Editing a minibinder against bacterial triosephosphate isomerase

The target was bacterial triosephosphate isomerase: MARKPLMAGNWKMNKLPSEAADFFPEFLELSKWQKEQVDVVFAVPATHLDRLLDIGEESGISFAPQNVHWESAGAFTGEISIPMIQDLGLNYALVGHSERRQYFAETDETVANKVGTLLSAKMTPIICVGETQVERESDKTVEVITRQIKSFASKLTGGDFVVAYEPVWAIGTGLTASQEQAQDVHALIRRLLKEEIGEQADTVRILYGGSAKPANISGLLAQDDIDGALVGGASLKPADFAAMVQAAMK

The starting binder was: MEGLTKEELEIIYNAAKEGAEEAREFYEKHITPEDKEMGELVDEIQRLLTDIVEEAAREMEKQ

A model of the two together, with the target as the first chain:
Amino acid sequence: MARKPLMAGNWKMNKLPSEAADFFPEFLELSKWQKEQVDVVFAVPATHLDRLLDIGEESGISFAPQNVHWESAGAFTGEISIPMIQDLGLNYALVGHSERRQYFAETDETVANKVGTLLSAKMTPIICVGETQVERESDKTVEVITRQIKSFASKLTGGDFVVAYEPVWAIGTGLTASQEQAQDVHALIRRLLKEEIGEQADTVRILYGGSAKPANISGLLAQDDIDGALVGGASLKPADFAAMVQAAMK
Amino acid sequence: MEGLTKEELEIIYNAAKEGAEEAREFYEKHITPEDKEMGELVDEIQRLLTDIVEEAAREMEKQ
């Protein structure tokens, strides 16, 4: 039973709102994307979401916030609530991205709150896990991944969700996991999910969030437990991301 | 890497990290999907430099 690939582009803090729509005509032309073969999601800055809704309706591309707050409303200046995202008609949201853990006080507890609230709202979180360079160099990968998965595992049963493995040591550094190294951790994640949610784990897409790019994506996708990618820099260039989506359709 | 001092391992570690970053910058600035052979070569260089970083880190931990 093959899982449908998911190719997610994470724009991070890039592109002006006025530039956002310009990406998509070239991307669609070059990818020849067949939405029945691959899900395509773009996580974009909150300022971009509303203006991209027409493109999503016309093309089938999903758009997502890069963060949400678990409270539905209140004294949380600057945060974006799940009801706000639902009012836009959106379904996906990134949760627990390594940069939020590193720079913006994202913890296992806040990730679990966001996951639980998103799943209760019948949305689909893309949940990021991954060890830092120090943790990997100290042989803590299994320990860290296990801790992170277990921190939200009780929220997962019956929910629709995606997991992204971010080898934080490979994000933005030029360091890159071999496809075997990535597969080893993806397999661990699936085993941990199976312990918590049983057979449902076999349907969960687990994305590679390290240094994915046109040159390496086919080898990554050939691995048993790599079901797509959460792509950073290459997702900002229509031709690069189109080539990666094209590789996922075969 | 057995037999290298901690200072020598730190030099190798830092050089490999800097090389990986330069390779990433080169790829981002100059490589398109049409440059398949060069793209694959740069990716392989990044993987080899990653192996060097990890091996040097592991050896430094033993000391």

Every structure here, and every judgment that binding rose, fell or held, was computed rather than measured.

When Gln46→Tyr was introduced into the starting binder, the first parent sequence, predicted binding declined sharply. Gln46, on the binder's second helix, had hydrogen-bonded to the backbone of target Gly174. The candidate could not be placed reliably on the target, perhaps because an aromatic ring was too bulky to fit beside that loop.

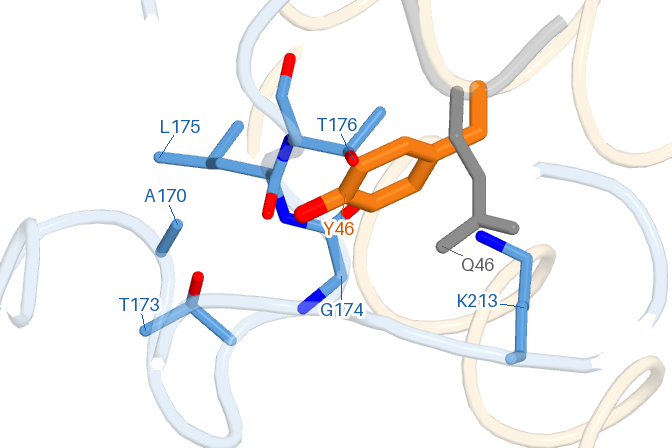
Gln46→Tyr laid onto the parent's pose near target Gly174, Thr176 and Lys213, with the old side chain gray, the new one orange and target residues blue. Dashes in these pictures mark polar contacts in a single prediction; a bond that most other predictions lack is treated as absent in the text.

The Thr50→Pro candidate had far lower predicted affinity than the parent sequence. Binder Thr50 had rested against target Leu175 and hydrogen-bonded to the backbone of Thr176. No dependable complex emerged with proline, which lacks the hydroxyl and may also have distorted the second helix.

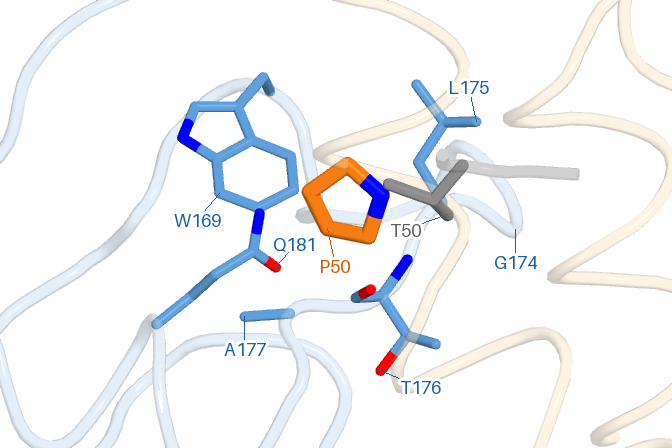
Thr50→Pro laid onto the parent's pose near target Trp169, Leu175 and Thr176.

So here was the deal with Glu54→Lys: it was predicted to bind much worse. Glu54, on the binder's second helix, had formed a salt bridge with target Arg136 and a hydrogen bond with Gln181. The candidate's placement was uncertain, but a positive charge facing an arginine was a plausible source of repulsion.

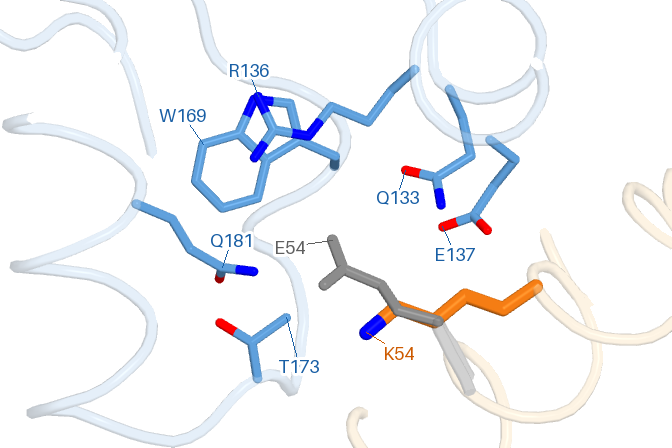
Glu54→Lys beside target Arg136, Glu137 and Gln181.

Glu61→Arg vs. the parent sequence: stronger, by prediction. Near the end of the binder's second helix, glutamate had only grazed target Glu137 and Ser138. Arginine hydrogen-bonded to the backbone of Glu137 and formed a salt bridge with target Asp139, so a long, positive side chain apparently suited this acidic patch. The edit was carried forward.

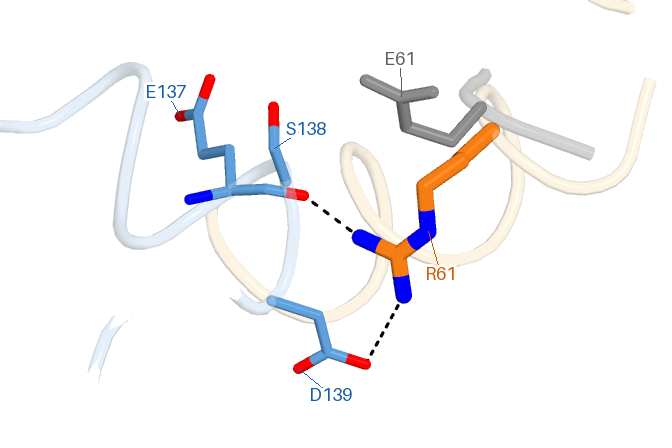
Glu61→Arg beside target Glu137, Ser138 and Asp139.

According to the structural model, Ala20→Leu greatly decreased binding. Ala20, on the binder's first helix, had sat against target Gly174 and Leu175, and leucine gave no trustworthy bound arrangement. The helix probably approached this loop too closely to accommodate much more than a methyl group.

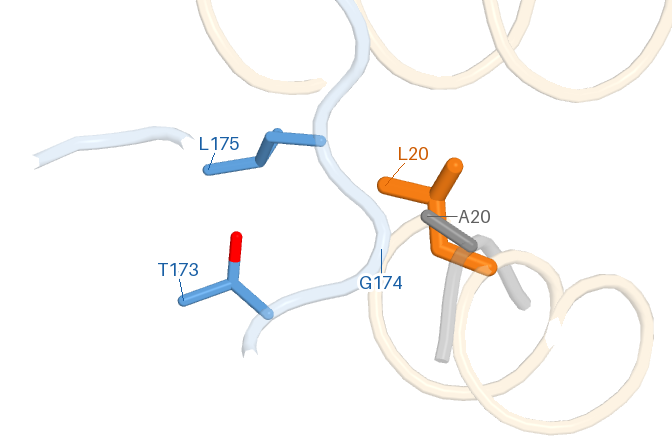
Ala20→Leu beside target Thr173, Gly174 and Leu175.

When Glu21→Lys + Glu54→Phe went into the parent sequence, predicted binding improved greatly. On the binder's first helix, position 21 went from brushing target Thr173 and Gly174 to a backbone-to-backbone hydrogen bond with Thr173. Binder Phe54 traded glutamate's polar bonds for packing against target Gln133, Arg136, Glu137 and Trp169. Binder Thr50 also reached Trp169, while binder Pro33 lost target Ala239. The ring's broad contact was an appealing explanation, since even long polar side chains offer carbon to lie against, but this candidate did not separate the edits. Both were carried forward.

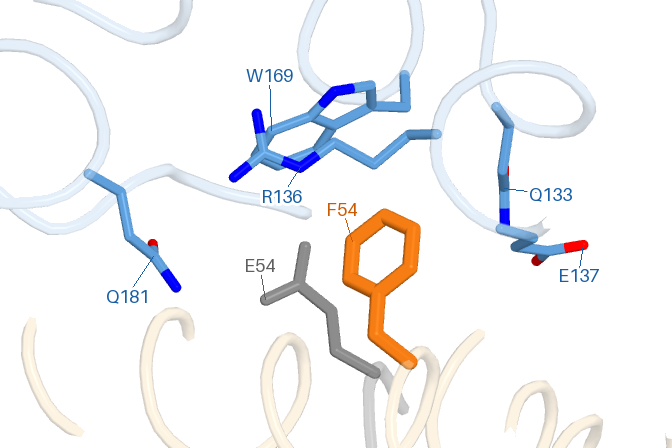
Glu54→Phe beside target Gln133, Arg136, Glu137 and Trp169.

With Asp43→Ala on the binder, computed affinity decreased relative to the parent sequence. This second-helix aspartate had made a salt bridge with target Lys213 and a hydrogen bond with Asn216. Alanine could make neither and only skimmed the surface. Binder Pro33 regained target Ala239, which apparently did not compensate.

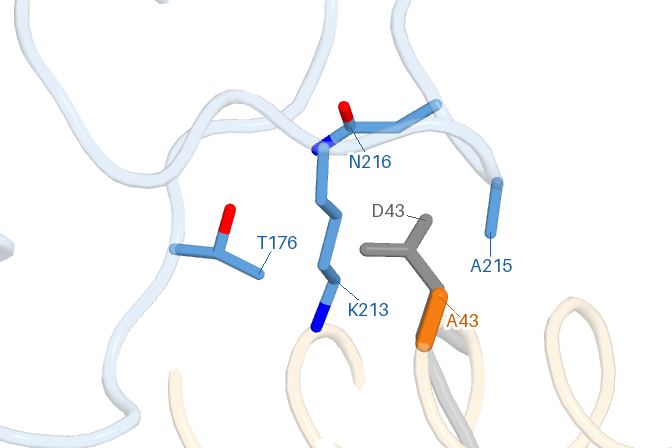
Asp43→Ala beside target Lys213, Ala215 and Asn216.

The story with Thr50→His was that it bound far worse in the prediction. Binder Thr50 had been nestled against target Trp169 and Leu175 while hydrogen-bonding to the Thr176 backbone. Histidine could not be positioned with confidence. Together with the proline result, this suggested a tight site suited to a small hydroxyl-bearing residue.

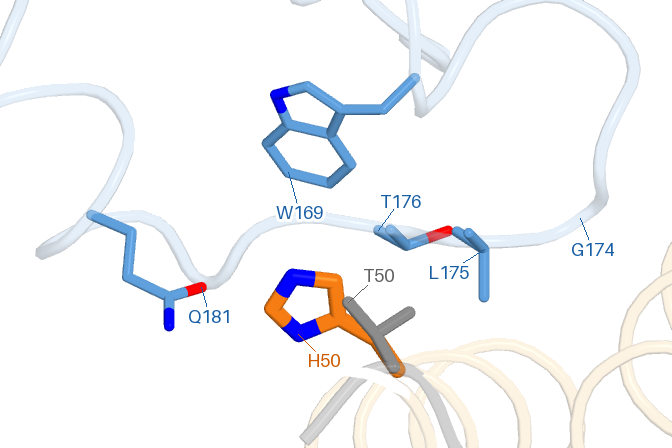
Thr50→His beside target Trp169, Leu175 and Thr176.

Asp51→Glu + Phe54→Val vs. the parent sequence: much weaker, as modelled. On the binder's second helix, Asp51 had scarcely reached target Gln181, while Phe54 had covered the patch around target Arg136 and Trp169. Neither replacement kept a consistent contact, although binder Arg58 gained a salt bridge with target Asp139 and binder Arg61 settled against target Ser138. Valine was probably too short to replace the ring, but the edit at 51 could have contributed.

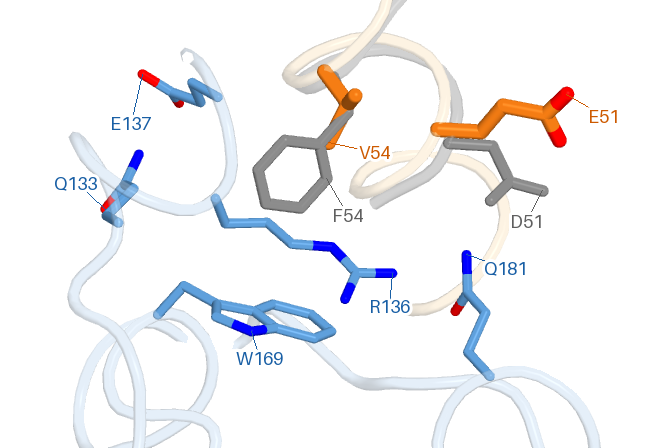
Asp51→Glu + Phe54→Val beside target Arg136, Trp169 and Gln181.

According to the structural model, Arg47→Ile increased binding. On the binder's second helix, arginine had lain along target Thr176, Ala177 and Ser178, and isoleucine kept only Thr176 and Ser178. However, binder Gln46 gained a hydrogen bond to Thr176, binder Thr50 gained packing there, and binder Arg61 met target Ser138. A compact hydrophobic side chain may have let the helix seat more snugly. The edit was carried forward.

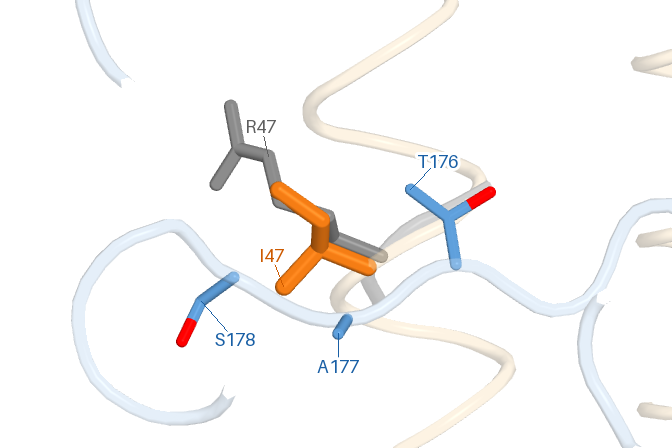
Arg47→Ile beside target Thr176, Ala177 and Ser178.

When Tyr13→His was introduced into the parent sequence, predicted binding fell steeply. Tyr13, on the binder's first helix, had hydrogen-bonded to target Gln133 and Glu137 while leaning on the latter. No reliable complex was obtained with histidine, whose shorter side chain probably could not reach the same partners.

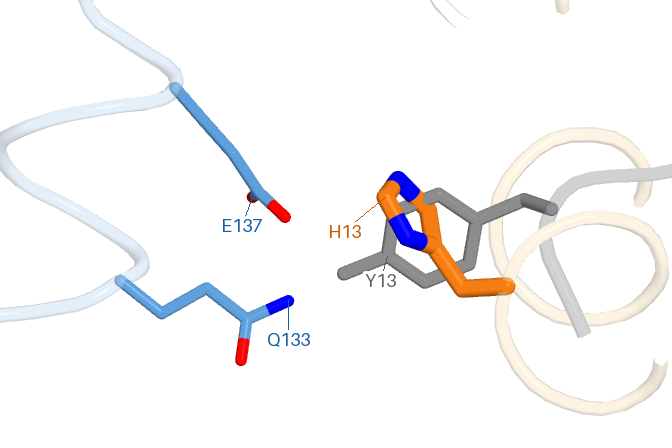
Tyr13→His laid onto the parent's pose near target Gln133 and Glu137.

The Arg24→Ala + Gln46→Leu candidate roughly matched the parent sequence in predicted affinity. Arg24, on the binder's first helix, had lain over target Gly172 and Gly174 and bonded to the Gly172 backbone. Binder Gln46 had hydrogen-bonded to target Gly174, Thr176 and Lys213. Both replacements made only glancing contact, and binder Ala20 lost target Leu175. The contacts did not explain why these losses cost so little. Neither edit was kept.

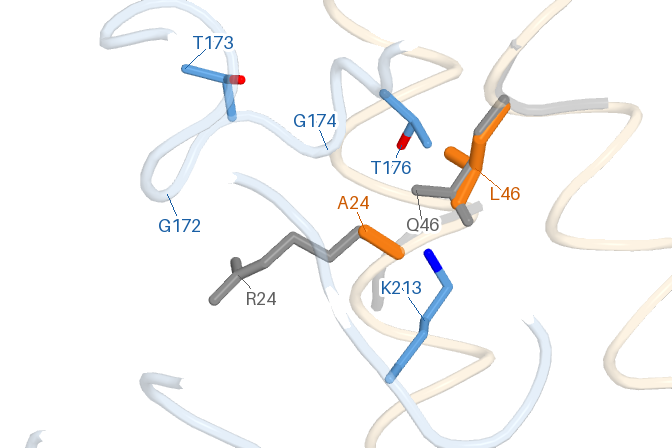
Arg24→Ala + Gln46→Leu beside target Gly172, Gly174, Thr176 and Lys213.

As for Arg24→Lys + Gln46→Leu, it was expected to bind about as well as the parent sequence. Binder Lys24 still lay over target Gly172 and Gly174, and Leu46 rested on Gly174, but the hydrogen bonds from both positions disappeared. Binder Ala20 again lost target Leu175. Those bonds may have offered little net benefit, as often happens where water competes for polar groups. The parent sequence stayed unchanged.

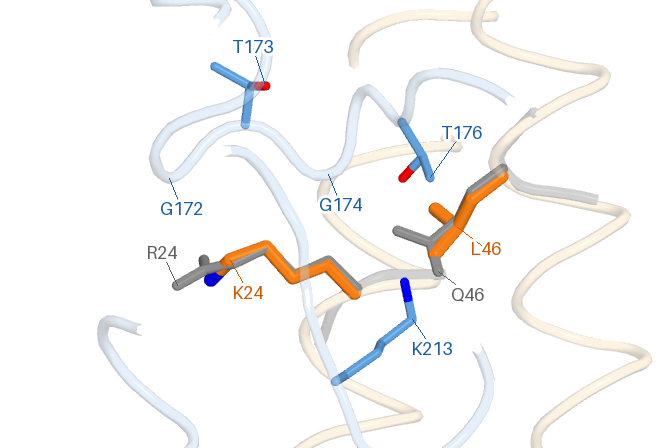
Arg24→Lys + Gln46→Leu beside target Gly172, Gly174, Thr176 and Lys213.

Gln46→Ser vs. the parent sequence: about equivalent in the prediction, and not kept. Serine lost glutamine's hydrogen bonds and came only lightly into contact with target Gly174 and Thr176. With serine and leucine both tolerated, the earlier tyrosine result looked more like crowding than the loss of an essential bond.

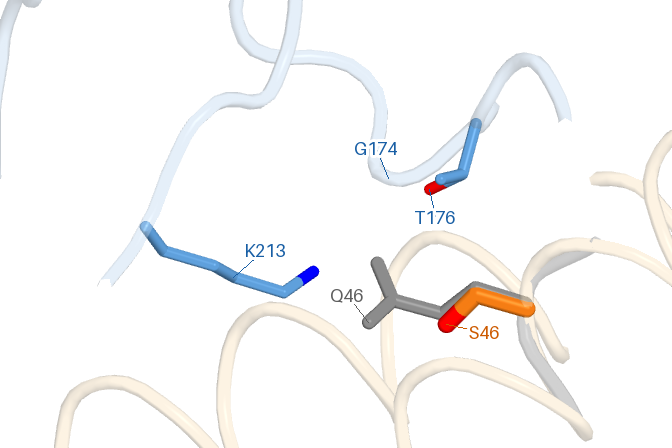
Gln46→Ser beside target Gly174, Thr176 and Lys213.

According to the structural model, Phe54→Tyr decreased binding. Tyrosine stayed against target Arg136 and Glu137 and added a hydrogen bond to Asp139, but lost Gln133 and Trp169. Accommodating the hydroxyl may have drawn the ring away from the tryptophan. This single edit supported a role for phenylalanine itself at binder position 54.

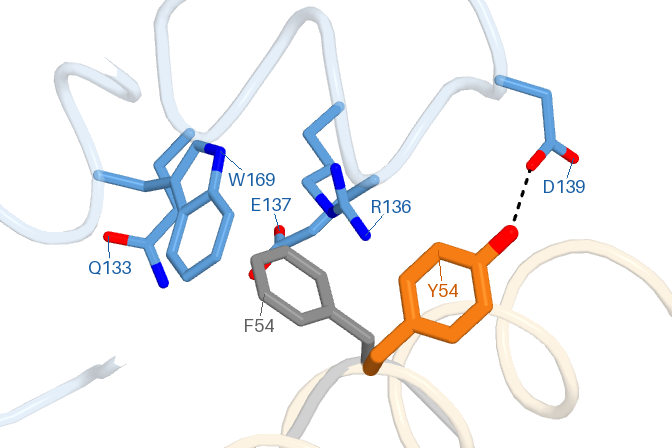
Phe54→Tyr beside target Gln133, Arg136, Glu137, Asp139 and Trp169.

When Lys17→Leu was introduced into the parent sequence, predicted binding held steady. On the binder's first helix, lysine had hardly met target Gln133 and Thr173, whereas leucine reached target Leu175. Meanwhile, binder Gln46 exchanged its hydrogen bond to target Thr176 for packing. The added hydrophobic contact brought no evident net gain, and the edit was not kept.

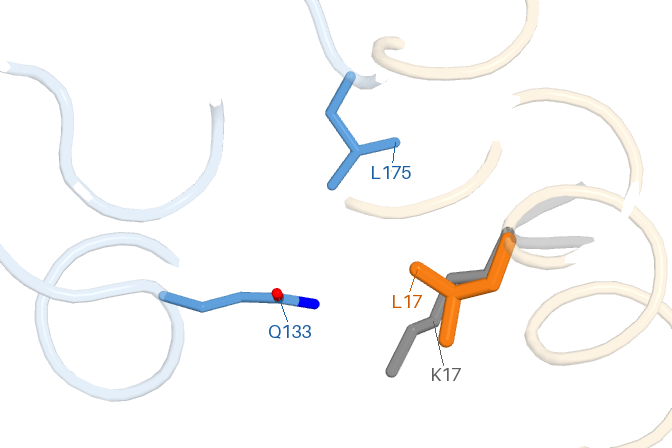
Lys17→Leu beside target Gln133 and Leu175.

With Lys21→Tyr + Pro33→Tyr on the binder, computed affinity was about level with the parent sequence. Binder Lys21 by now only brushed target Thr173 and Gly174, and tyrosine rested on Thr173. In the binder's connecting loop, Tyr33 kept proline's contacts with target Pro214 and Ala243 but swapped Asp240 for Ala239. Binder Arg24 and Gln46 lost their hydrogen bonds to target Gly172 and Thr176, respectively. The edits may each have been neutral or may have cancelled out, and neither was kept.

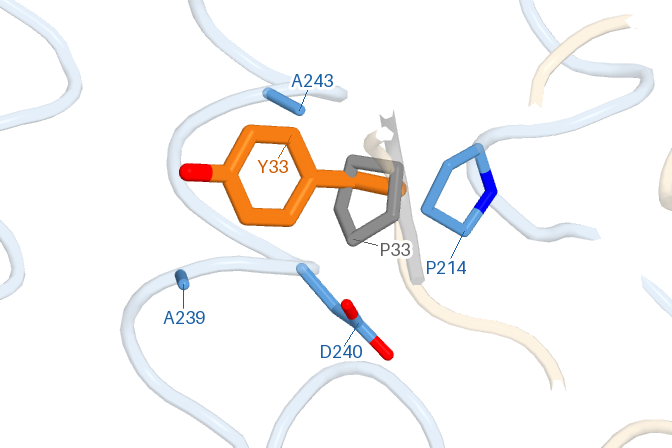
Pro33→Tyr beside target Pro214, Ala239, Asp240 and Ala243.

Here was the deal with Gly39→Val: it was predicted to bind far worse. Gly39, on the binder's second helix, had just grazed target Ala215. Valine pressed against that residue, but binder Tyr27 lost both its packing on Ala215 and its hydrogen bond to that residue's backbone. The backbone of binder Glu28 also lost its bond to target Lys237. The added bulk probably wedged this end of the interface apart.

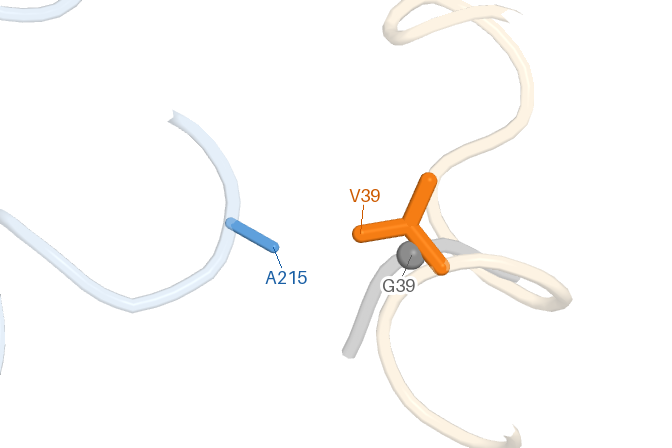
Gly39→Val beside target Ala215.

The best design overall carried Glu21→Lys + Arg47→Ile + Glu54→Phe + Glu61→Arg. Its interface was modelled with confidence, and it was predicted to bind far better than the starting binder.

Its sequence was: MEGLTKEELEIIYNAAKEGAKEAREFYEKHITPEDKEMGELVDEIQILLTDIVFEAAREMRKQ

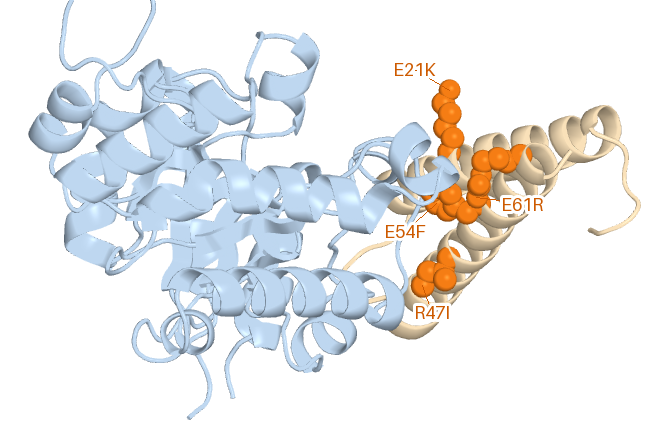
The whole final complex, with the target pale blue, the binder pale orange and side chains that differ from the start as orange spheres.

The predictions favored a binder that fitted closely around the target loop from Gly172 to Ser178, with a small alanine at binder position 20, threonine at 50 and isoleucine rather than arginine at 47. Beside that loop, they favored aromatic residues: binder Tyr13 hydrogen-bonding to target Gln133 and Glu137, and binder Phe54 reaching target Trp169. They also favored complementary charges, with binder Arg61 facing target Asp139 and binder Asp43 facing target Lys213. Glycine at binder position 39 appeared to leave room for Tyr27 to meet target Ala215.

Binder positions 17, 21, 24, 33 and 46 were more forgiving, although 21, 24 and 33 were changed only in paired edits. The things to avoid, by these predictions, were extra bulk at 20 or 39, tyrosine at 46, proline or histidine at 50, a shorter ring at 13, loss of the acid at 43, and lysine, tyrosine or probably valine at 54.